# A minibinder against DNA polymerase III subunit chi

The target, DNA polymerase III subunit chi: MAEPCQVDFYVLADADQSAERLACRLALMAWEQGYTAMLLTGSEQQARQIDDLLWESPPDRFLPHGRAGDDGPEAVTVGTADELTAGCGDVIINLSPDPVPEPGRFRRLLEFVPANDRERRRSREKFRHYRDQGLEPASHSIGRQ

The starting minibinder, 63 residues long: SAQRRRAAAPVQAFFARKAERGRLTAYIRRKSRKKLVRLLGLSEDEVDAMLDELEREGYRRRR

A model of the two together, with the target as the first chain:
């Protein structure tokens, strides 16, 4: 009895907040808890940008990571949808513009809602998409502190 | 310090794995050394020397 995939939308209230930096922090937290995680991006260029960001952020921590689809040992990977496999692991962290395909493969699916109208509209479409597949997405407001 | 020793082992293991697969040089080419200077308490020259040694050791292990 596998539990259904838990889908969480992180709603950023402030334009100064970065979905990408939050995603990297959540990947670090997953790694610290012993989970595997993949950061899913919409393009090879975005994957390279996220790889650079995982290197830099947070500045006081180090997160071992690799490229999805490589035959490497890292628990945290970055890649595109073409690199998803049946055994992709525990957590999928979606930075791509598209919904995660076959979300039931994962224990958790993380989505981000940056503070702008286009991304909020896209996120509402993703929320509906997951709900239409029988998932129960939840939203979490991320405030300034 | 104990914090630096804790940080050094995961860093060295990560780079050793990349060097053994022939990927360390390409990976690190675009990365600022500032992160490693802070985490390890080394100068940039010392970081570069560490990375060079790991790359050499990885090459020997591949061949």
């Amino acid at each position: 009895m596998a539990e259904p995939c838990q889908v969480d939308f992180y709603v950023l209230a402030d334009a100064d907040q970065s979905a990408e930096r939050l995603a990297c922090r959540l990947a670090l937290m997953a790694w610290e808890q012993g989970y595997t995680a993949m950061l899913l991006t919409g393009s090879e260029q975005q994957a390279r940008q996220i790889d650079d960001l995982l290197w830099e952020s947070p500045p006081d921590r180090f997160l071992p990571h690799g490229r999805a689809g490589d035959d490497g040992p890292e628990a945290v990977t970055v890649g595109t949808a073409d690199e998803l496999t049946a055994g992709c692991g525990d957590v999928i962290i979606n930075l791509s513009p598209d919904p995660v395909p076959e979300p039931g493969r994962f224990r958790r699916l993380l989505e981000f809602v940056p503070a702008n109208d286009r991304e909020r509209r896209r996120s509402r479409e993703k929320f509906r998409h997951y709900r239409d597949q029988g998932l129960e997405p939840a939203s979490h407001s991320i405030g300034r502190q | 310090s104990a914090q630096r020793r804790r940080a050094a082992a995961p860093v060295q293991a990560f780079f050793a794995r990349k060097a053994e697969r022939g990927r360390l040089t390409a990976y690190i080419r675009r990365k600022s050394r500032k992160k490693l200077v802070r985490l390890l308490g080394l100068s940039e020259d010392e970081v570069d020397a560490m990375l060079d040694e790991l790359e050499r050791e990885g090459y020997r292990r591949r061949r």

The site combines the target's aromatic Trp55 and Phe62 with the acidic Asp51, Asp52, Asp60 and Glu74. At the start, binder helix 1 lies mainly against target loop residues, including Phe62, Pro64 and Glu74. Binder helix 2 meets the target helix carrying Asp51, Asp52 and Trp55, and the loop that follows it.

All structures and outcomes here come from computed predictions, with no binding measured. Every mutation is in the binder, and each variant is compared with the baseline, the best design so far.

## Helix 2 and the target's Trp55 to Phe62 stretch

Variant 1 has tyrosine in place of Phe14, arginine in place of Lys35 and glycine in place of Leu39. It comes out far behind in the prediction, with no reliable placement on the target. In the baseline, Lys35 hydrogen-bonds to the target backbone at Trp55, Pro58 and Arg61, while Phe14 and Leu39 both rest against target Phe62. Glycine removes a packing side chain and tends to loosen helices, but any of the mutations could be responsible.

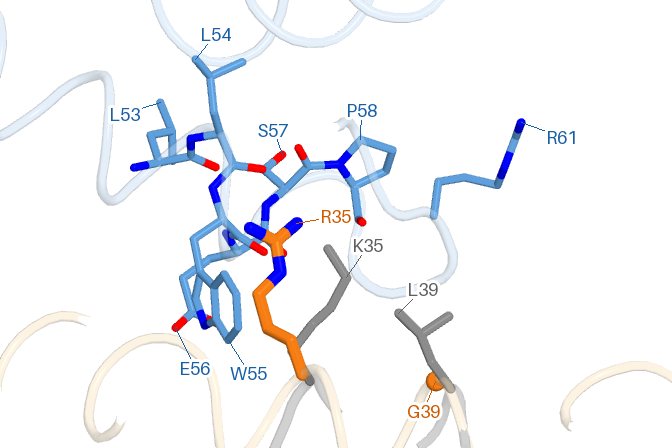
Arginine in place of Lys35 and glycine in place of Leu39 near target Trp55, Pro58 and Arg61, with old side chains gray, new ones orange and target residues blue. These views use one predicted model apiece and draw its polar contacts as dashes; some don't hold up in repeat predictions, and the text doesn't count them.

Variant 2, with glutamate in place of Lys18, leucine in place of Arg23, alanine in place of Lys35 and glutamine in place of Arg38, also falls far behind. Its pose is uncertain. Of the replaced residues, only Lys35 does more than graze the target, so losing its hydrogen bonds is a plausible cause, as is shedding positive charge beside an acidic site.

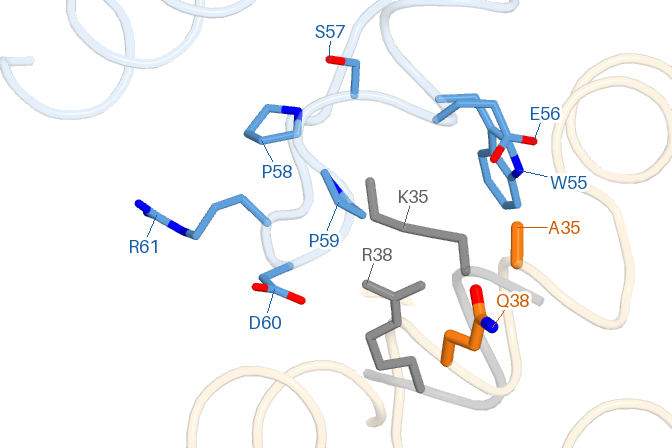
Alanine in place of Lys35 and glutamine in place of Arg38, beside target Trp55, Pro59 and Asp60.

Variant 3 puts leucine in place of Phe15, phenylalanine in place of Arg23 and glutamate in place of both Lys35 and Arg38. The prediction leaves it far behind, without a dependable pose. Binder Phe15 no longer offers a ring to target Trp55. Glutamate cannot donate lysine's hydrogen bonds, and the new acids may repel target Asp60.

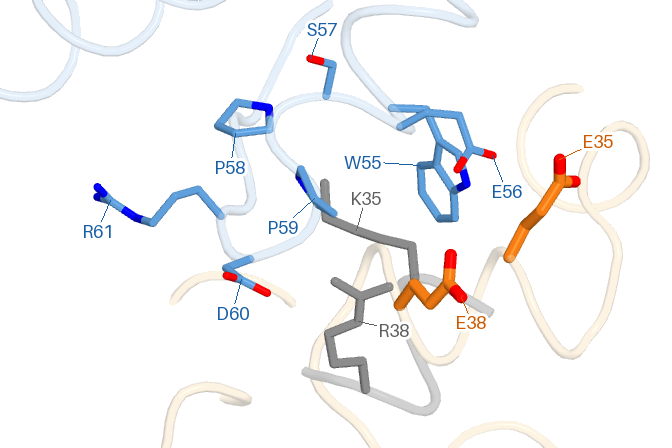
Glutamate in place of Lys35 and Arg38, along the target from Trp55 to Arg61.

## The target's aspartates and aromatic patch

Variant 4 carries isoleucine in place of Pro10, phenylalanine in place of Arg23, methionine in place of Leu24 and arginine in place of Tyr27. It comes out ahead in the prediction, and all four mutations enter the baseline. Where Pro10 only brushes target Phe62, Ile10 nestles against target Trp31, Phe62 and Pro64, and isoleucine also suits a helix better. Arg27 trades tyrosine's packing on target Trp55 and hydrogen bond to target His65 for salt bridges with target Asp51 and Asp52, despite the like charge of target Arg48 nearby. Binder Phe23 and Met24 make no lasting contact, so positions 10 and 27 are the likelier contributors, though neither is tested alone.

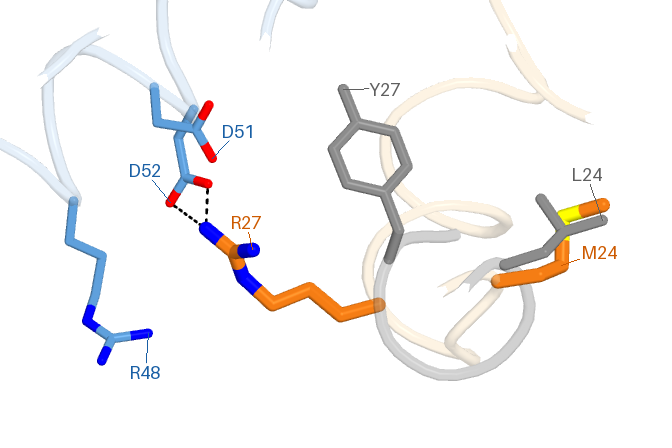
Arginine in place of Tyr27 and methionine in place of Leu24, with target Arg48, Asp51 and Asp52.

With histidine in place of Phe14, methionine in place of Arg27, leucine in place of Lys35 and isoleucine in place of Leu36, variant 5 lands far behind. It cannot be placed with confidence. Nonpolar side chains can make neither Arg27's salt bridges nor Lys35's hydrogen bonds, and the other mutations alter residues that lean on target Phe62.

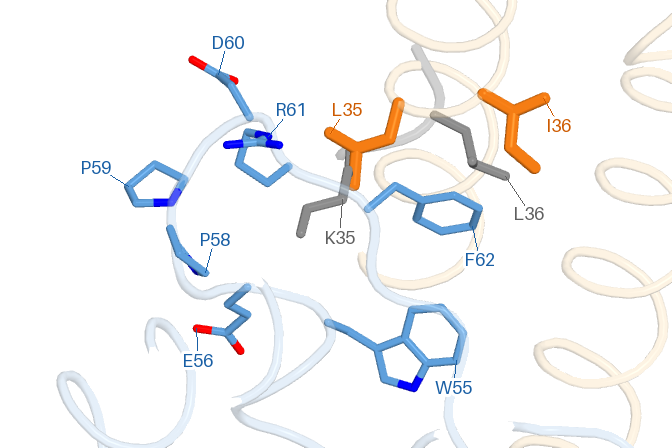
Leucine in place of Lys35 and isoleucine in place of Leu36, near target Trp55, Arg61 and Phe62.

Variant 6 has arginine in place of Gln3, alanine in place of Ser32 and glutamine in place of Arg38. It comes out far ahead in the prediction and becomes the baseline, with all three carried forward. Gln3 has no regular partner, whereas Arg3 lies against target Asp60 and Arg61. Ala32 keeps serine's contact with target Trp55 and may steady the helix, while Gln38 gives up a hydrogen bond to the backbone of target Pro59. Elsewhere, binder Ala7 now meets target Arg61, and binder Phe23 meets target Gly72. A wider footprint may explain the gain, which belongs to the mutations as a set.

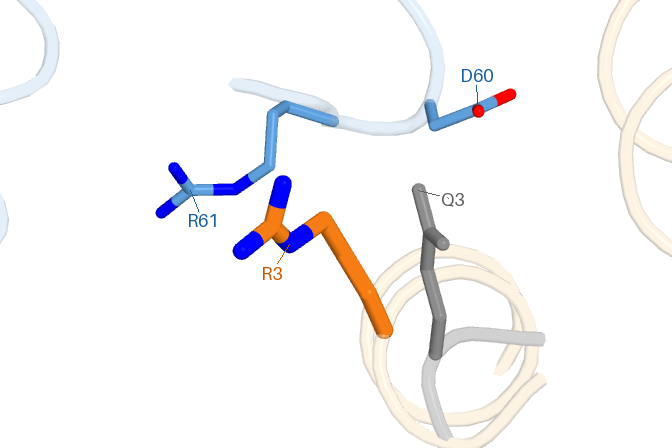
Arginine in place of Gln3, beside target Asp60 and Arg61.

Leucine in place of Arg4, histidine in place of Arg27 and threonine in place of Lys35 put variant 7 far behind. No trustworthy pose emerges. In the baseline, Arg4 pairs with target Asp60, and Arg27 with target Asp51 and Asp52. Their replacements are shorter and largely uncharged, and threonine probably cannot reach the target backbone as lysine does.

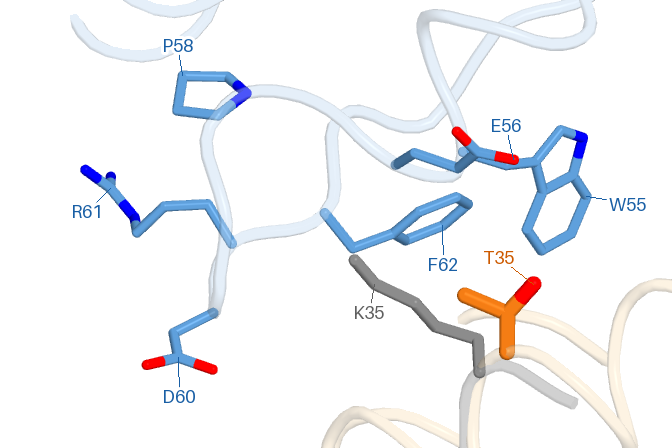
Threonine in place of Lys35, near target Trp55, Pro58 and Arg61.

## Around target Trp55 and Phe62

Variant 8 takes arginine in place of both Phe23 and Lys31, and serine in place of Ala32. In the prediction it ends up far behind. Arg23 exchanges packing on target Asp71 and Gly72 for a salt bridge with target Asp70. Arg31 keeps the bridge to target Asp52 and adds target Glu56, and Ser32 still touches target Trp55. However, binder Arg3 and Ala7 leave target Arg61, and binder Arg17 loses target Glu74. The new salt bridges apparently do not offset these losses along helix 1.

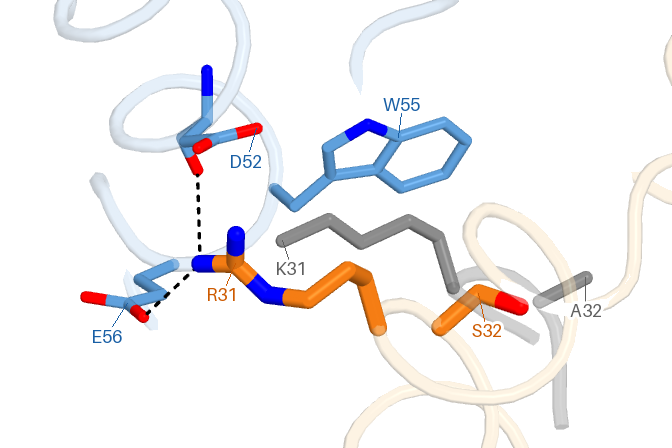
Arginine in place of Lys31 and serine in place of Ala32, with target Asp52, Trp55 and Glu56.

Variant 9 combines lysine in place of Arg4, arginine in place of Phe14, tyrosine in place of Phe23 and phenylalanine in place of Leu39, and comes out far behind. Its placement is unresolved. The baseline's Phe14 sits among target Trp55, Phe62, Pro64 and Glu74, a mostly nonpolar setting that probably suits a ring better than a charge.

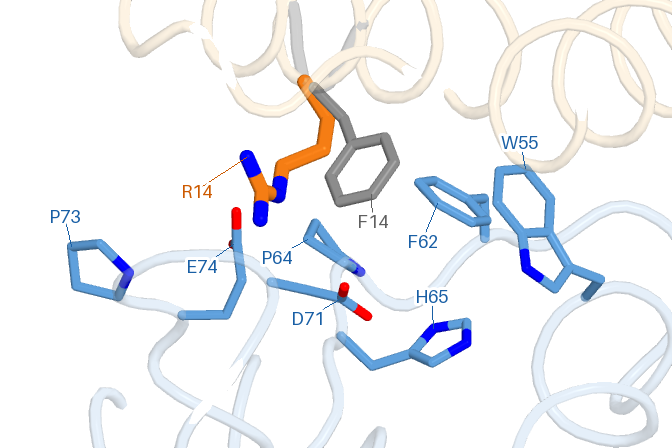
Arginine in place of Phe14, among target Trp55, Phe62, Pro64 and Glu74.

Variant 10 has methionine in place of Val11, glutamate in place of Phe23, asparagine in place of Arg27 and lysine in place of Leu39. The prediction puts it far behind. Met11 retains contact with target Phe62, and Lys39 hydrogen-bonds to the backbone of target Asp60, the residue leucine rests on. Charge is the likelier problem: Glu23 sits near target Asp70, and Asn27 merely skims target Asp52, without arginine's salt bridges.

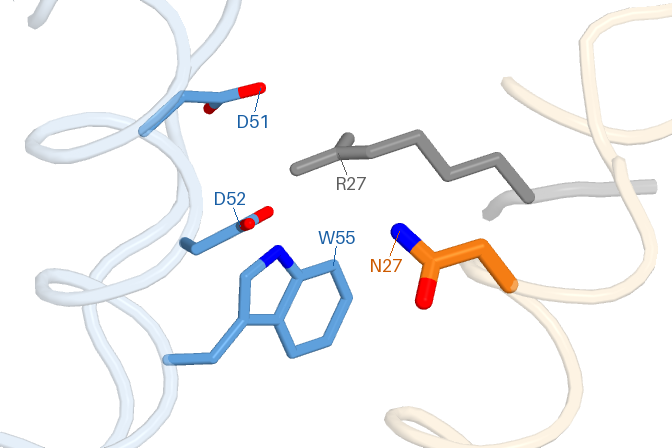
Asparagine in place of Arg27, with target Asp51, Asp52 and Trp55.

Variant 11, with tyrosine in place of Arg4, Phe14 and Arg27 and arginine in place of Lys18, trails far behind. It has no convincing pose. Tyrosine at position 27 is compatible with the starting pose, so the cause may be cumulative: salt bridges disappear from both binder helices while position 14 gains a hydroxyl to accommodate.

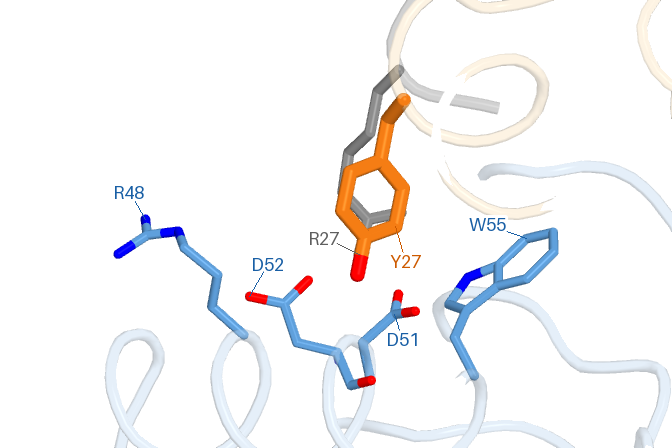
Tyrosine in place of Arg27, near target Arg48, Asp51, Asp52 and Trp55.

Variant 12 brings lysine in place of Arg4, proline in place of Phe14, glutamate in place of Lys31 and arginine in place of Lys35. It comes out far behind in the prediction, and the binder shifts. Lys4 lets go of target Asp60, and Glu31 loses the salt bridge to target Asp52, although Arg35 preserves the hydrogen bonds to the target backbone. Pro14 touches target Trp31 and Phe62 but lacks the ring's other contacts, and it may distort helix 1.

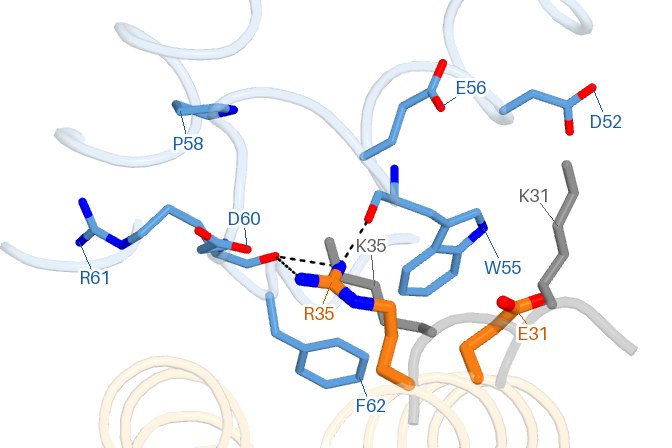
Arginine in place of Lys35 and glutamate in place of Lys31, with target Asp52, Trp55 and Arg61.

Histidine in place of Arg4, proline in place of Ala7, arginine in place of Phe14 and glutamate in place of Arg27 leave variant 13 far behind. The complex is too uncertain to read. Possible causes include proline within helix 1, a charge where Phe14 meets the target's aromatic rings, and an acid facing target Asp51 and Asp52.

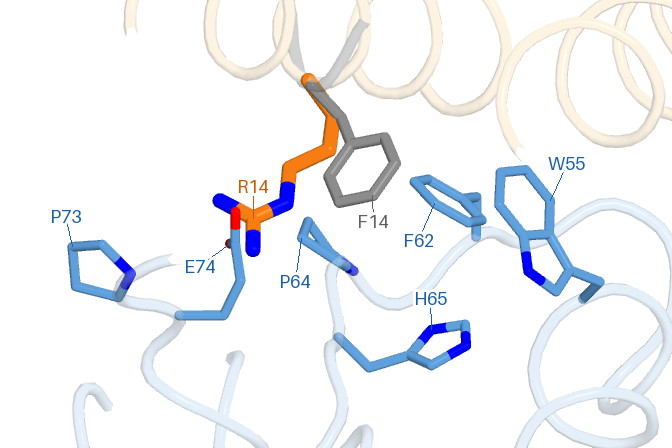
Arginine in place of Phe14, near target Trp55, Phe62, Pro64 and His65.

## The target's acidic rim and its neighbors

Variant 14 has leucine in place of Arg3, tryptophan in place of Phe23 and alanine in place of Leu39. It falls far behind in the prediction and finds no settled position. Binder Arg3 and Leu39 both contact target Asp60 in the baseline, and shorter side chains may not reach it. Tryptophan may also be too bulky where Phe23 meets target Asp71 and Gly72.

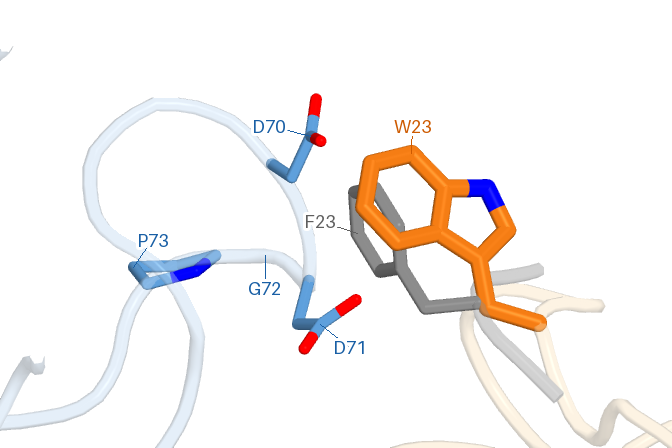
Tryptophan in place of Phe23, beside the target loop from Asp70 to Pro73.

With lysine in place of Arg4, aspartate in place of Lys18 and glutamate in place of Arg27, variant 15 comes out far behind. Its pose is unreliable. The baseline pairs Lys18 with target Glu74, and Arg27 with target Asp51 and Asp52, so reversing both charges probably turns attraction into repulsion.

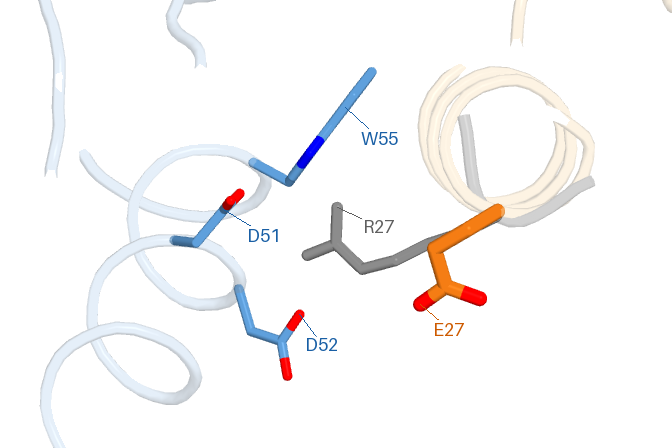
Glutamate in place of Arg27, with target Asp51, Asp52 and Trp55.

Variant 16 puts leucine in place of Ile10 and Phe23, lysine in place of Val11 and serine in place of Lys35. The prediction ranks it far behind. Leu10 keeps target Phe62 but loses target Trp31 and Pro64, Leu23 makes no consistent contact, and Ser35 hardly reaches target Trp55. Lys11 stays on target Phe62 and adds a hydrogen bond to the backbone of target Trp55, seemingly too little to make up for the lost packing and Lys35's bonds.

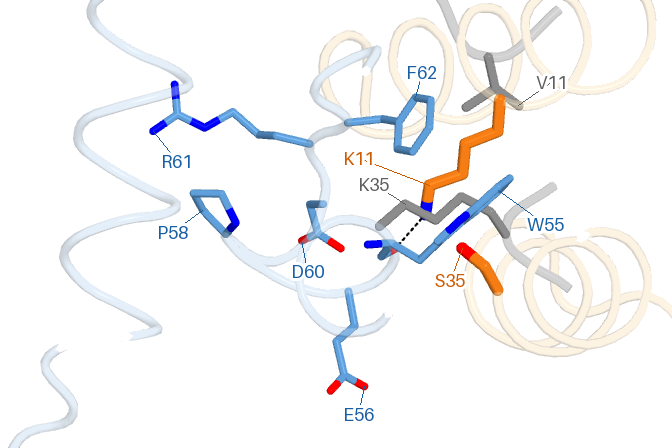
Serine in place of Lys35 and lysine in place of Val11, near target Trp55, Arg61 and Phe62.

Variant 17, carrying methionine in place of Arg3, histidine in place of Phe23 and arginine in place of Ala32, ends up far behind. No clear pose is predicted. The binder's small Ala32 sits directly against target Trp55, where arginine may not fit, and methionine removes a positive charge near target Asp60.

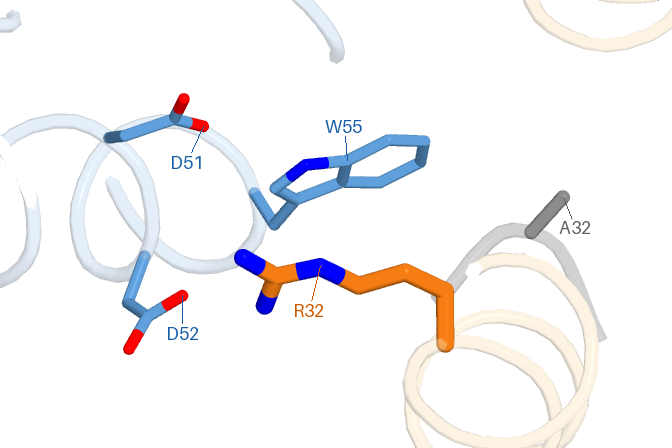
Arginine in place of Ala32, with target Asp51, Asp52 and Trp55.

Serine in place of Arg4, methionine in place of Arg17 and isoleucine in place of Lys31 send variant 18 far behind in the prediction. Its placement is doubtful. The original residues form salt bridges with target Asp60, Glu74 and Asp52, respectively, and no replacement can do so, which suggests that these charge pairs matter collectively.

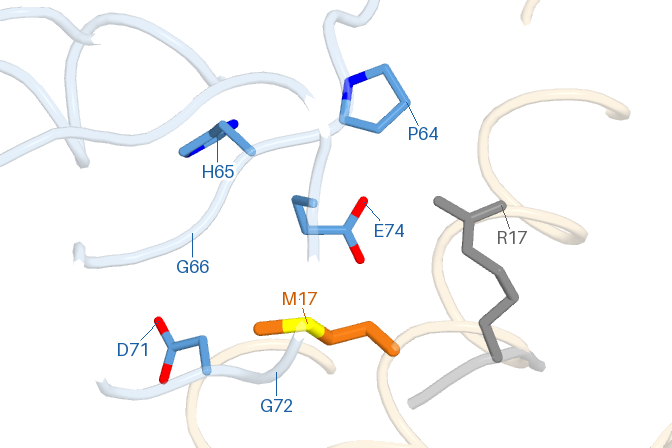
Methionine in place of Arg17, near target His65, Asp71 and Glu74.

Variant 19 has lysine in place of Arg4, arginine in place of Lys18 and Ala32, and methionine in place of Phe23. It comes out far behind, lacking a credible pose. The charges that face target Asp60 and Glu74 are conserved, so positive charge alone seems insufficient. Crowding at target Trp55 or losing the ring beside target Gly72 would fit both this result and variant 17, but the contacts cannot decide between them.

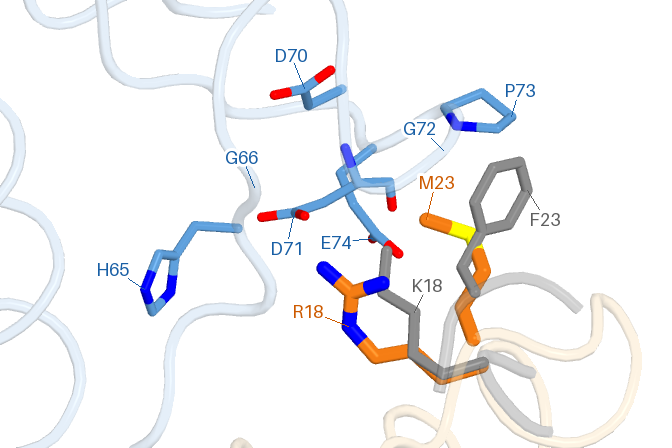
Arginine in place of Lys18 and methionine in place of Phe23, with target Asp71, Gly72 and Glu74.

## The whole interface

The best design overall is variant 6, which comes out far ahead of the start and has a confidently predicted interface. It differs from the start by Arg3, Ile10, Phe23, Met24, Arg27, Ala32 and Gln38.

Its sequence: SARRRRAAAIVQAFFARKAERGFMTARIRRKARKKLVQLLGLSEDEVDAMLDELEREGYRRRR

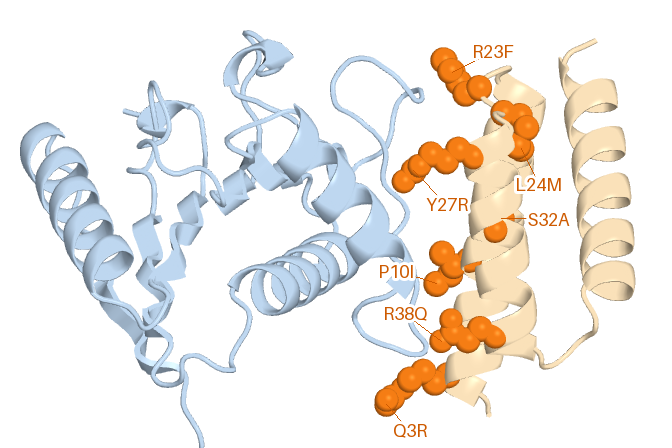
The final complex, with the target pale blue, the binder pale orange and side chains that differ from the start as orange spheres.

The predictions favor a nonpolar center bordered by well-placed positive charges, although mutations always come in groups here and each position's role is an inference. In the center, binder Ile10, Val11 and the ring of Phe14 together cover target Trp31, Trp55, Phe62 and Pro64. A small residue at binder position 32 suits target Trp55. Toward the edges, binder Phe23 lies on target Asp71 and Gly72, and binder Leu39 on target Asp60.

Around that center, the predictions favor long basic side chains on the binder: Arg3 and Arg4 at target Asp60, Arg17 and Lys18 at target Glu74, Arg27 at target Asp51 and Asp52, and Lys31 at target Asp52. Binder Lys35 donates hydrogen bonds to the target backbone at Trp55 and Arg61, and every variant that replaces it, or Phe14, comes out far behind.

The predictions disfavor designs that set acids against the target's acids, strip away salt bridges, put proline in helix 1, or place a charge at binder position 14 or bulk at position 32. Even exchanges between lysine and arginine cannot be assumed harmless, and any new contact needs weighing against those lost elsewhere.